# Nanobody design against a bacterial EfeO-type cupredoxin-like domain-containing protein

Target sequence: MGKNGFIGMALLCLAFAFNAHGEEKAFRAVPDNDGVQQVDVVGGSYFFTPKHIVVKANLPVELKVRKEPGAVPHTIVLRAPDAGIDFAVELDKEPKTVKFTPTKVGRYQFFCDKKLPFLESHREKGMFGILEVVAQ

Starting nanobody (numbered sequentially, like the target): QVQLQESGGGLVQAGGSLRLSCAASGSTFKIYASGWYRQAPGKEREFVAGIFSEDLILYADSVKGRFTISRDNDTVYLQMNSLKPEDTAVYYCAAHIEDLDTGSKPENYWGQGTQVTVSS

Structure prediction before any mutation:
């Protein structure tokens, strides 16, 4: 009931509503037998799916990243070296694997860093998501 | 210095057509991207159409199917069909250009604008 107050049953509905209204439902990675947390990520204009990814700290993560077909270029970027997360990858139709092991609990924004001349950047158009690192 | 000049604006009845042109001049240059913006009175300037690479052409949703951007060498065009009073605006040419005479990095250049007025 941490964020709950009095709104017990309504809080449960609001908690689901927060998950539904604030962001797409979180994708929680499940570590495999080797402890690897695999997540498929698709980028397009101007989105990532899933927009919210939850992983456990101190276990390896493998993001399998690709873009939807089309001529607009896209990347996936996350700069959090203090947390063991530091990558910048150009997306292709063919999947690429991004590997890292997060070491610090927190919420980290990943985004596309592309910008076409005289247009808003893809990040400004909403092409970002959250990588949430939780304790084991 | 590179300069952009629009032409082809004017007054037209609703349902009519206009073709805007934008020519670059004033230096030796290389054009990397070309586009059109518009600004109606009291509104923010908004993107209309752009050519960003050989295979990347984008349109604002409000003009898709009615407007066509094209480019022939150093001139970019905007064919505007099925015009509506809501299309009334000053239309600005934009381009991402390397001015080879100055050796500068490619920059964004803007034209002076051409008025398009669509009457009912």
């Amino acid at each position: 009931m941490g964020k709950n107050g009095f709104i017990g049953m309504a809080l449960l509905c609001l908690a689901f509503a927060f998950n539904a209204h604030g962001e797409e439902k979180a994708f929680r990675a499940v570590p495999d037998n080797d402890g690897v947390q695999q997540v498929d990520v698709v980028g397009g204009s101007y989105f990532f799916t899933p927009k919210h990814i939850v992983v456990k700290a101190n276990l390896p993560v493998e993001l399998k990243v690709r873009k939807e077909p089309g001529a607009v270029p896209h990347t996936i970027v996350l700069r959090a070296p203090d947390a063991g997360i530091d990558f910048a990858v150009e997306l292709d139709k063919e999947p690429k694997t991004v590997k890292f092991t997060p070491t610090k609990v927190g919420r980290y924004q990943f985004f596309c860093d592309k910008k076409l001349p005289f247009l808003e950047s893809h990040r400004e158009k909403g092409m970002f998501g959250i990588l949430e690192v939780v304790a084991q | 210095q590179v300069q952009l000049q629009e032409s082809g604006g004017g007054l037209v009845q609703a349902g009519g057509s206009l073709r805007l042109s934008c020519a670059a001049s004033g230096s030796t240059f290389k054009i990397y991207a070309s586009g059109w913006y518009r600004q109606a009175p009291g509104k923010e300037r908004e993107f209309v159409a752009g050519i960003f690479s050989e295979d990347l052409i984008l349109y604002a949703d409000s003009v898709k199917g009615r407007f066509t951007i094209s480019r022939d060498n150093d001139t970019v065009y905007l064919q505007m069909n099925s015009l509506k009073p809501e299309d009334t605006a000053v239309y600005y040419c934009a381009a991402h250009i390397e001015d080879l005479d100055t050796g500068s990095k490619p920059e964004n250049y803007w034209g002076q604008g051409t008025q398009v007025t669509v009457s009912s």

All structures and outcomes here are computed predictions, not measurements.

## Trial 1: Ser34→Leu, Ile57→Phe

The binder's Ser34 (CDR1) grazes the target's Phe118, and its Ile57 (CDR2) makes no lasting contact. What do larger, nonpolar side chains do here?

Prediction: Computed binding goes up, and this variant becomes the incumbent, the best design so far. Leu34 still only grazes Phe118 and Phe57 has no stable partner, so the contacts do not explain the gain.

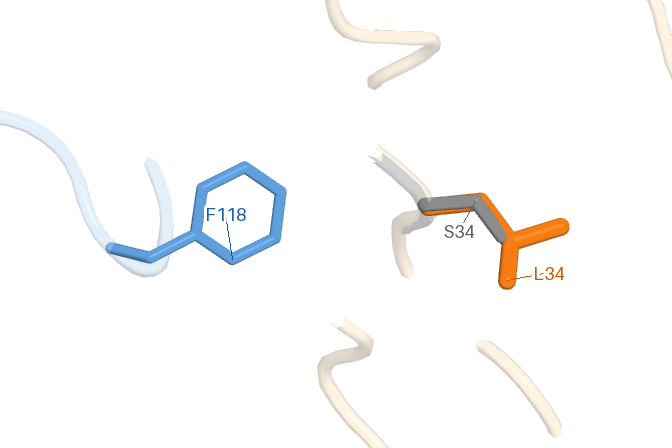
Ser34→Leu beside the target's Phe118, with old side chains gray, new ones orange and target residues blue. In every panel, a dashed line is a polar contact in that particular model; the description keeps to bonds found in a majority of the models.

## Trial 2: Ala33→Ser, Phe52→Trp

In CDR1, Ala33 rests against the target's Pro117 and Phe118, while Phe52 in CDR2 lies along its Leu116–Leu119 loop. How do a hydroxyl and a larger ring fare?

Prediction: Predicted affinity decreases sharply, with no reliable pose, and the incumbent stays. Together the swaps may disturb the present fit against this nonpolar loop.

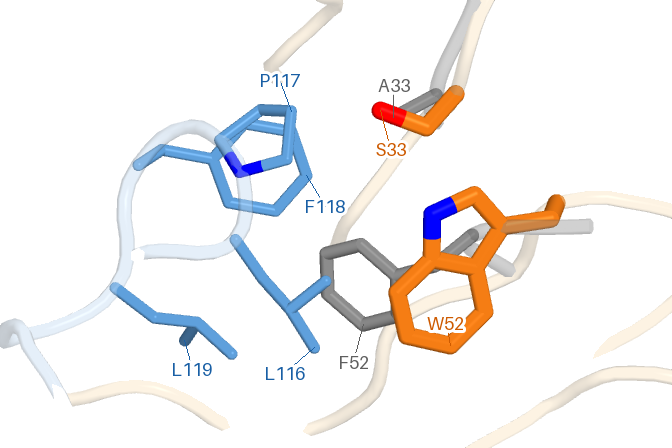
Phe52→Trp and Ala33→Ser, overlaid on the incumbent's pose near target residues Leu116–Leu119.

## Trial 3: Ala33→Tyr, Leu34→Pro, Leu56→Arg

Ala33 contacts the target's Pro117 and Phe118, Leu34 brushes Phe118, and Leu56 (CDR2) sits against Ala71, Val72 and Leu116. What follows from replacing all three?

Prediction: The swaps are expected to hurt badly and are dropped. No dependable pose emerges. Crowding by tyrosine, backbone strain from proline or arginine's charge could each be responsible.

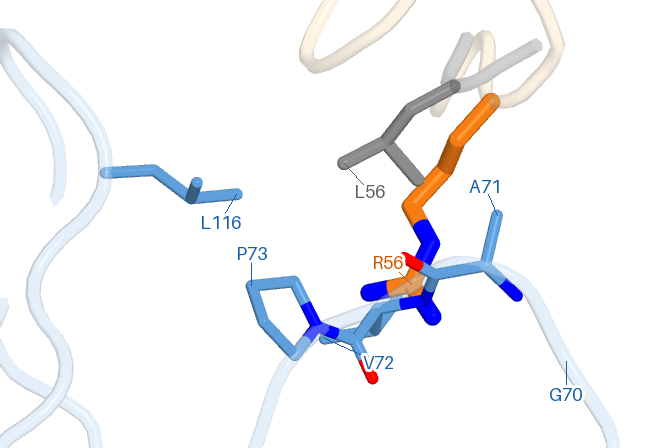
Leu56→Arg, overlaid on the incumbent's pose near the target's Ala71, Val72 and Leu116.

## Trial 4: Leu34→Tyr, Leu56→Ser, Leu58→Gln

Leu34 skims the target's Phe118, Leu56 meets Ala71, Val72 and Leu116, and Leu58 (CDR2) lightly touches Tyr46, Val72, Leu116 and Leu119. Can more polar residues stand in?

Prediction: The predicted effect is strongly negative, so the leucines remain. The binder's placement becomes uncertain, perhaps because it loses nonpolar surface facing the target.

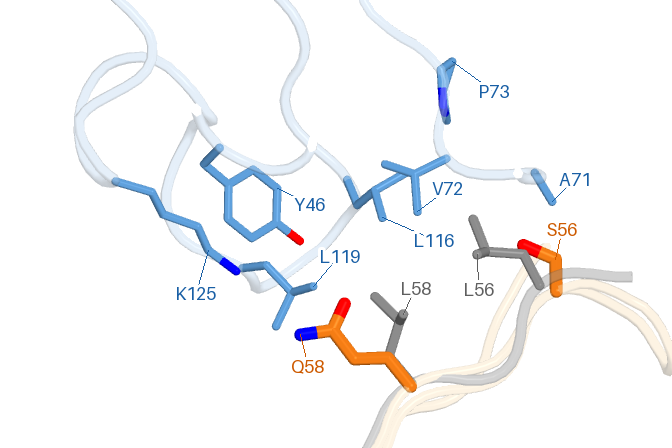
Leu56→Ser and Leu58→Gln, overlaid on the incumbent's pose near the target's Tyr46, Val72, Leu116 and Leu119.

## Trial 5: Leu34→Thr, Phe52→Leu, Asp55→Thr

Phe52 covers the target's Leu116–Leu119, while Leu34 and Asp55 (CDR2) just reach Phe118 and Ala71, respectively. What does this combination do?

Prediction: Computed binding goes down steeply, and the incumbent holds. No convincing pose is found. Losing the broad ring at 52 is a plausible cause, though it is not tested alone.

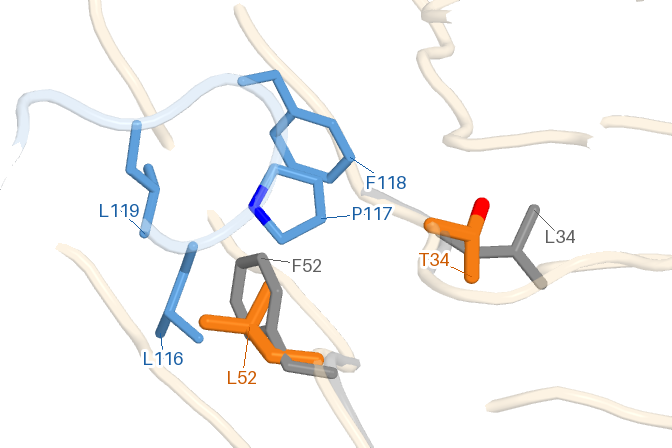
Phe52→Leu and Leu34→Thr, overlaid on the incumbent's pose near target residues Leu116–Leu119.

## Trial 6: His96→Tyr, Asn108→Met

In CDR3, His96 leans on the target's Pro117 and Asn108 on Phe118. Do more hydrophobic side chains suit these partners?

Prediction: Predicted affinity decreases, and neither swap is kept. Tyr96 and Met108 retain the same partners, and the binder's framework Phe47 gains contact with Phe118, so the contacts leave the loss unexplained.

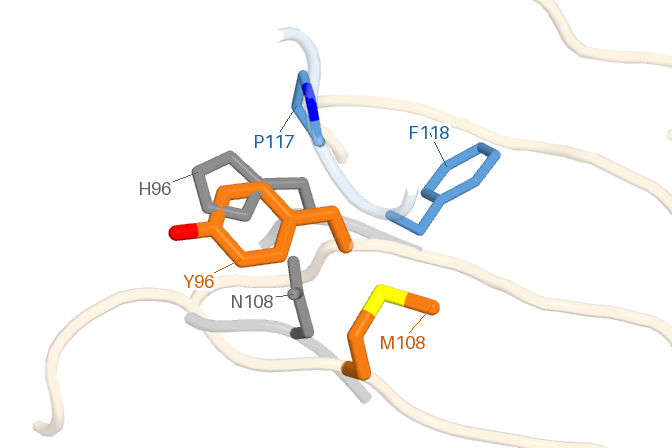
His96→Tyr and Asn108→Met beside the target's Pro117 and Phe118.

## Trial 7: Leu58→Asp, Ala95→Leu

Leu58 brushes the target's Tyr46, Val72, Leu116 and Leu119, and Ala95 (CDR3) grazes Phe118. What happens with an acid at one and more bulk at the other?

Prediction: A large drop in computed binding leaves the incumbent in place. The pose is unresolved. Aspartate may be costly to bury among nonpolar residues, or Leu95 may lack room.

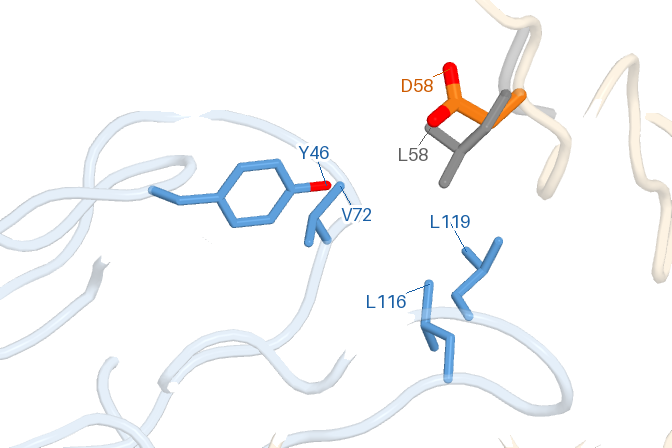
Leu58→Asp, overlaid on the incumbent's pose near the target's Tyr46, Val72, Leu116 and Leu119.

## Trial 8: Leu58→Trp

Leu58 has only light contact with the target's Tyr46, Val72, Leu116 and Leu119. How does a big aromatic ring compare?

Prediction: This swap alone is expected to hurt greatly and is discarded. No trustworthy pose remains, suggesting that light contact need not mean room for tryptophan.

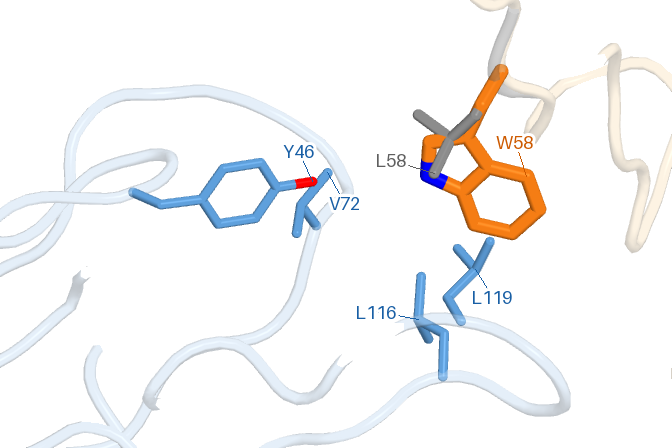
Leu58→Trp, overlaid on the incumbent's pose near the target's Tyr46, Val72, Leu116 and Leu119.

## Trial 9: Leu56→Arg

Leu56 nestles against the target's Ala71, Val72 and Leu116. What does arginine do on its own?

Prediction: Predicted affinity decreases markedly, so Leu56 stays. The binder has no well-defined placement. A long, positive side chain probably suits this patch poorly, and this swap could by itself account for trial 3.

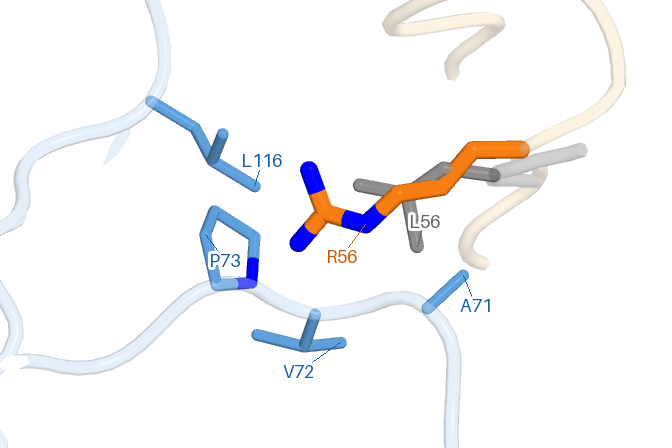
Leu56→Arg, overlaid on the incumbent's pose near the target's Ala71, Val72, Pro73 and Leu116.

## Trial 10: Gly35→Arg, Phe52→Asp

Gly35 (CDR1) just reaches the target's Phe118, and Phe52 lies over Leu116–Leu119. Can both positions take a charge?

Prediction: The predicted effect is heavily negative, and the incumbent is unchanged. No credible pose forms. Aspartate gives up the ring's packing surface, and arginine may not fit where glycine sat.

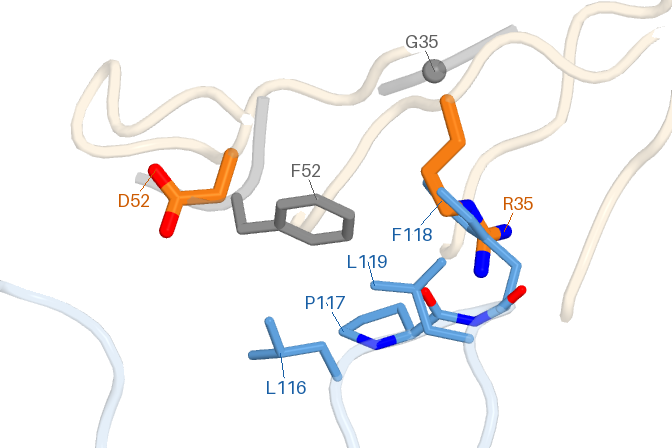
Phe52→Asp and Gly35→Arg, overlaid on the incumbent's pose near target residues Leu116–Leu119.

## Trial 11: Phe52→Tyr, Leu56→Val

Phe52 contacts the target's Leu116–Leu119, and Leu56 contacts Ala71, Val72 and Leu116. How much do two conservative swaps matter?

Prediction: Computed binding goes far down, and both are set aside. With the pose in doubt, the cause is unclear: tyrosine's hydroxyl may lack a partner, or valine may fall short.

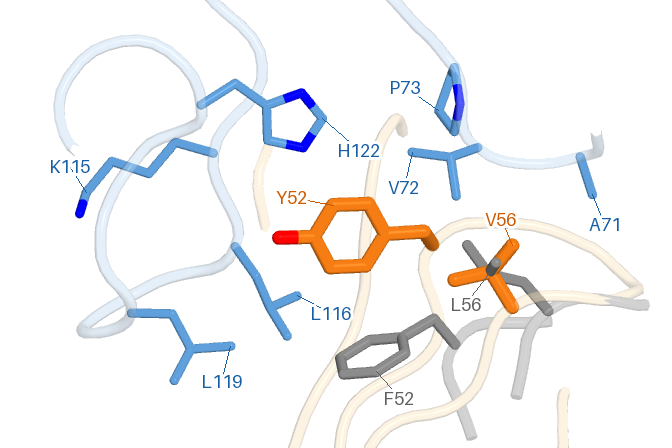
Phe52→Tyr and Leu56→Val with the target's Ala71, Val72, Pro73, Lys115 and Leu116.

## Trial 12: Phe52→Trp, Leu56→Glu, Asn108→Asp

Phe52 rests on the target's Leu116–Leu119, Leu56 on Ala71, Val72 and Leu116, and Asn108 on Phe118. What comes of a larger ring and two acids?

Prediction: Predicted affinity increases greatly, making this the new incumbent.

The binder shifts its pose. Trp52 lies against the target's Val72, Pro73, Lys115, Leu116 and His122, and hydrogen-bonds to the Lys115 backbone. Asp108 forms a salt bridge with Lys115, contacts Pro117 and Phe118, and hydrogen-bonds to the Phe118 backbone. Glu56 touches Pro73 but sits near the target's Glu90, a possible repulsion.

Elsewhere on the binder, Ala33 trades Pro117 and Phe118 for Leu116, which Phe47 also reaches. Framework Tyr37 moves its hydrogen bond from the backbone of Phe118 to that of Pro117.

The new polar bonds plausibly anchor the shifted pose, but no swap can take sole credit. Trp52 also appears in trial 2, so its value seems to depend on the accompanying swaps.

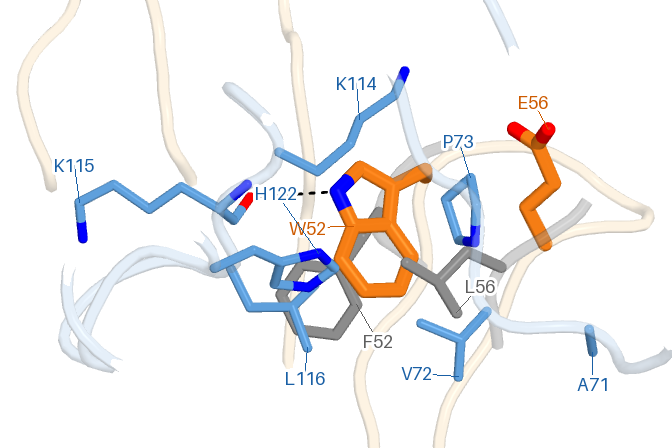
Phe52→Trp and Leu56→Glu near the target's Val72, Pro73, Lys115, Leu116 and His122, with the old binder overlaid on the new pose.

## Trial 13: Leu58→Val, Ala94→Met

Leu58 now presses on the target's Val72 and Leu116, and Ala94 (CDR3) on Pro117 and Phe118. What if one shrinks and the other grows?

Prediction: The pair is expected to hurt severely and is not carried forward. The pose becomes unreliable. Valine may leave a gap, or methionine may crowd the target loop.

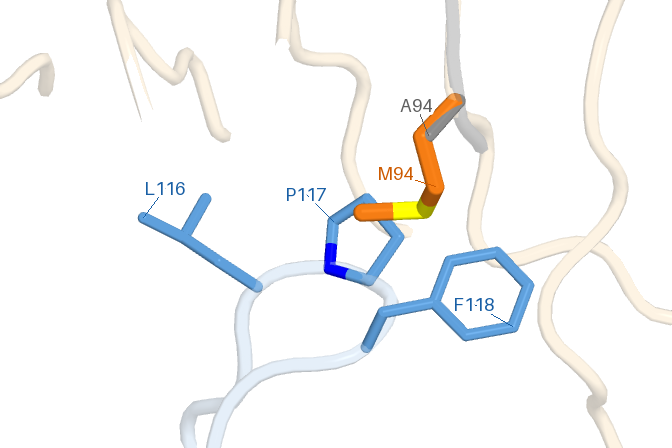
Ala94→Met, overlaid on the incumbent's pose near the target's Leu116, Pro117 and Phe118.

## Trial 14: Ala33→Tyr, Ala94→Trp

Ala33 touches the target's Leu116, and Ala94 touches Pro117 and Phe118. How do aromatic rings fare in their place?

Prediction: Computed binding goes down sharply, and the incumbent stands. No clear pose emerges. As in trials 3 and 13, bulk at these positions may keep the target loop from seating.

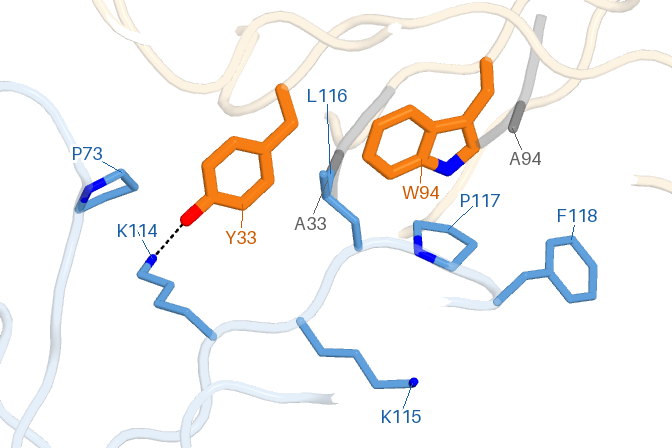
Ala33→Tyr and Ala94→Trp with target residues Pro73 and Lys114–Phe118.

## Trial 15: Ala33→Ser

Ala33 sits against the target's Leu116. What does adding a hydroxyl do in the current pose?

Prediction: The predicted effect is positive, and the swap is kept. Ser33 retains the Leu116 contact and adds a hydrogen bond to the Lys115 backbone. The binder's Tyr37 trades Leu119 for packing against Pro117 and Phe118, while Ala94 and Asp108 no longer pack against Phe118.

The hydrogen bond is the likely benefit. Ser33 and Trp52 fare badly together in trial 2, so they apparently need the setting provided by Glu56, Asp108 or both.

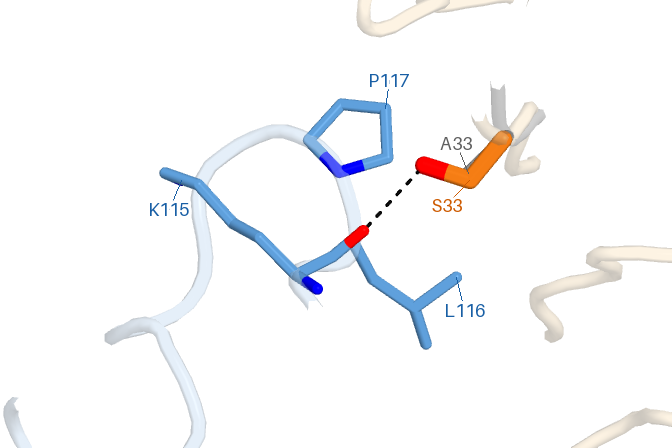
Ala33→Ser beside the target's Lys115, Leu116 and Pro117.

## The final design

The best design overall comes from trial 15 and carries Ala33→Ser, Ser34→Leu, Phe52→Trp, Leu56→Glu, Ile57→Phe and Asn108→Asp. Its interface is modelled with confidence, and its predicted binding is far better than the starting nanobody's.

Final sequence: QVQLQESGGGLVQAGGSLRLSCAASGSTFKIYSLGWYRQAPGKEREFVAGIWSEDEFLYADSVKGRFTISRDNDTVYLQMNSLKPEDTAVYYCAAHIEDLDTGSKPEDYWGQGTQVTVSS

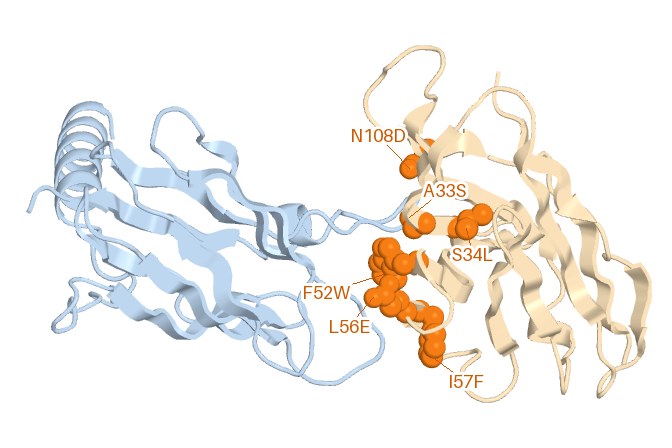
The final complex, with the target pale blue, the binder pale orange and side chains that differ from the start as orange spheres.

## What this target wants from a binder

The predictions favor gripping the target's Lys114–Leu119 loop with both nonpolar packing and polar bonds. Around the target's Lys115, they favor a small hydroxyl at binder position 33 and tryptophan at 52, each bonding to its backbone, and an acid at 108 to pair with its charge. These work as a set in the shifted pose.

The framework contributes aromatic rings: Tyr37 and Trp110 meet the target's Phe118, and Phe47 covers Leu116 and Leu119. The binder's Leu58 rests on Leu116, while its Ala94 and His96 meet Pro117. At the neighboring target loop, Phe57 packs against Ala71 and shares a backbone hydrogen bond with it. Glu56 touches Pro73, though its own benefit is unproven given the nearby Glu90.

The clearest swaps to avoid are arginine at 56 and tryptophan at 58, each predicted to be very harmful alone in the earlier pose. On weaker evidence from combined swaps, the predictions also disfavor bulk at 33 and 94, nonaromatic residues at 52, and shorter or polar replacements for Leu58.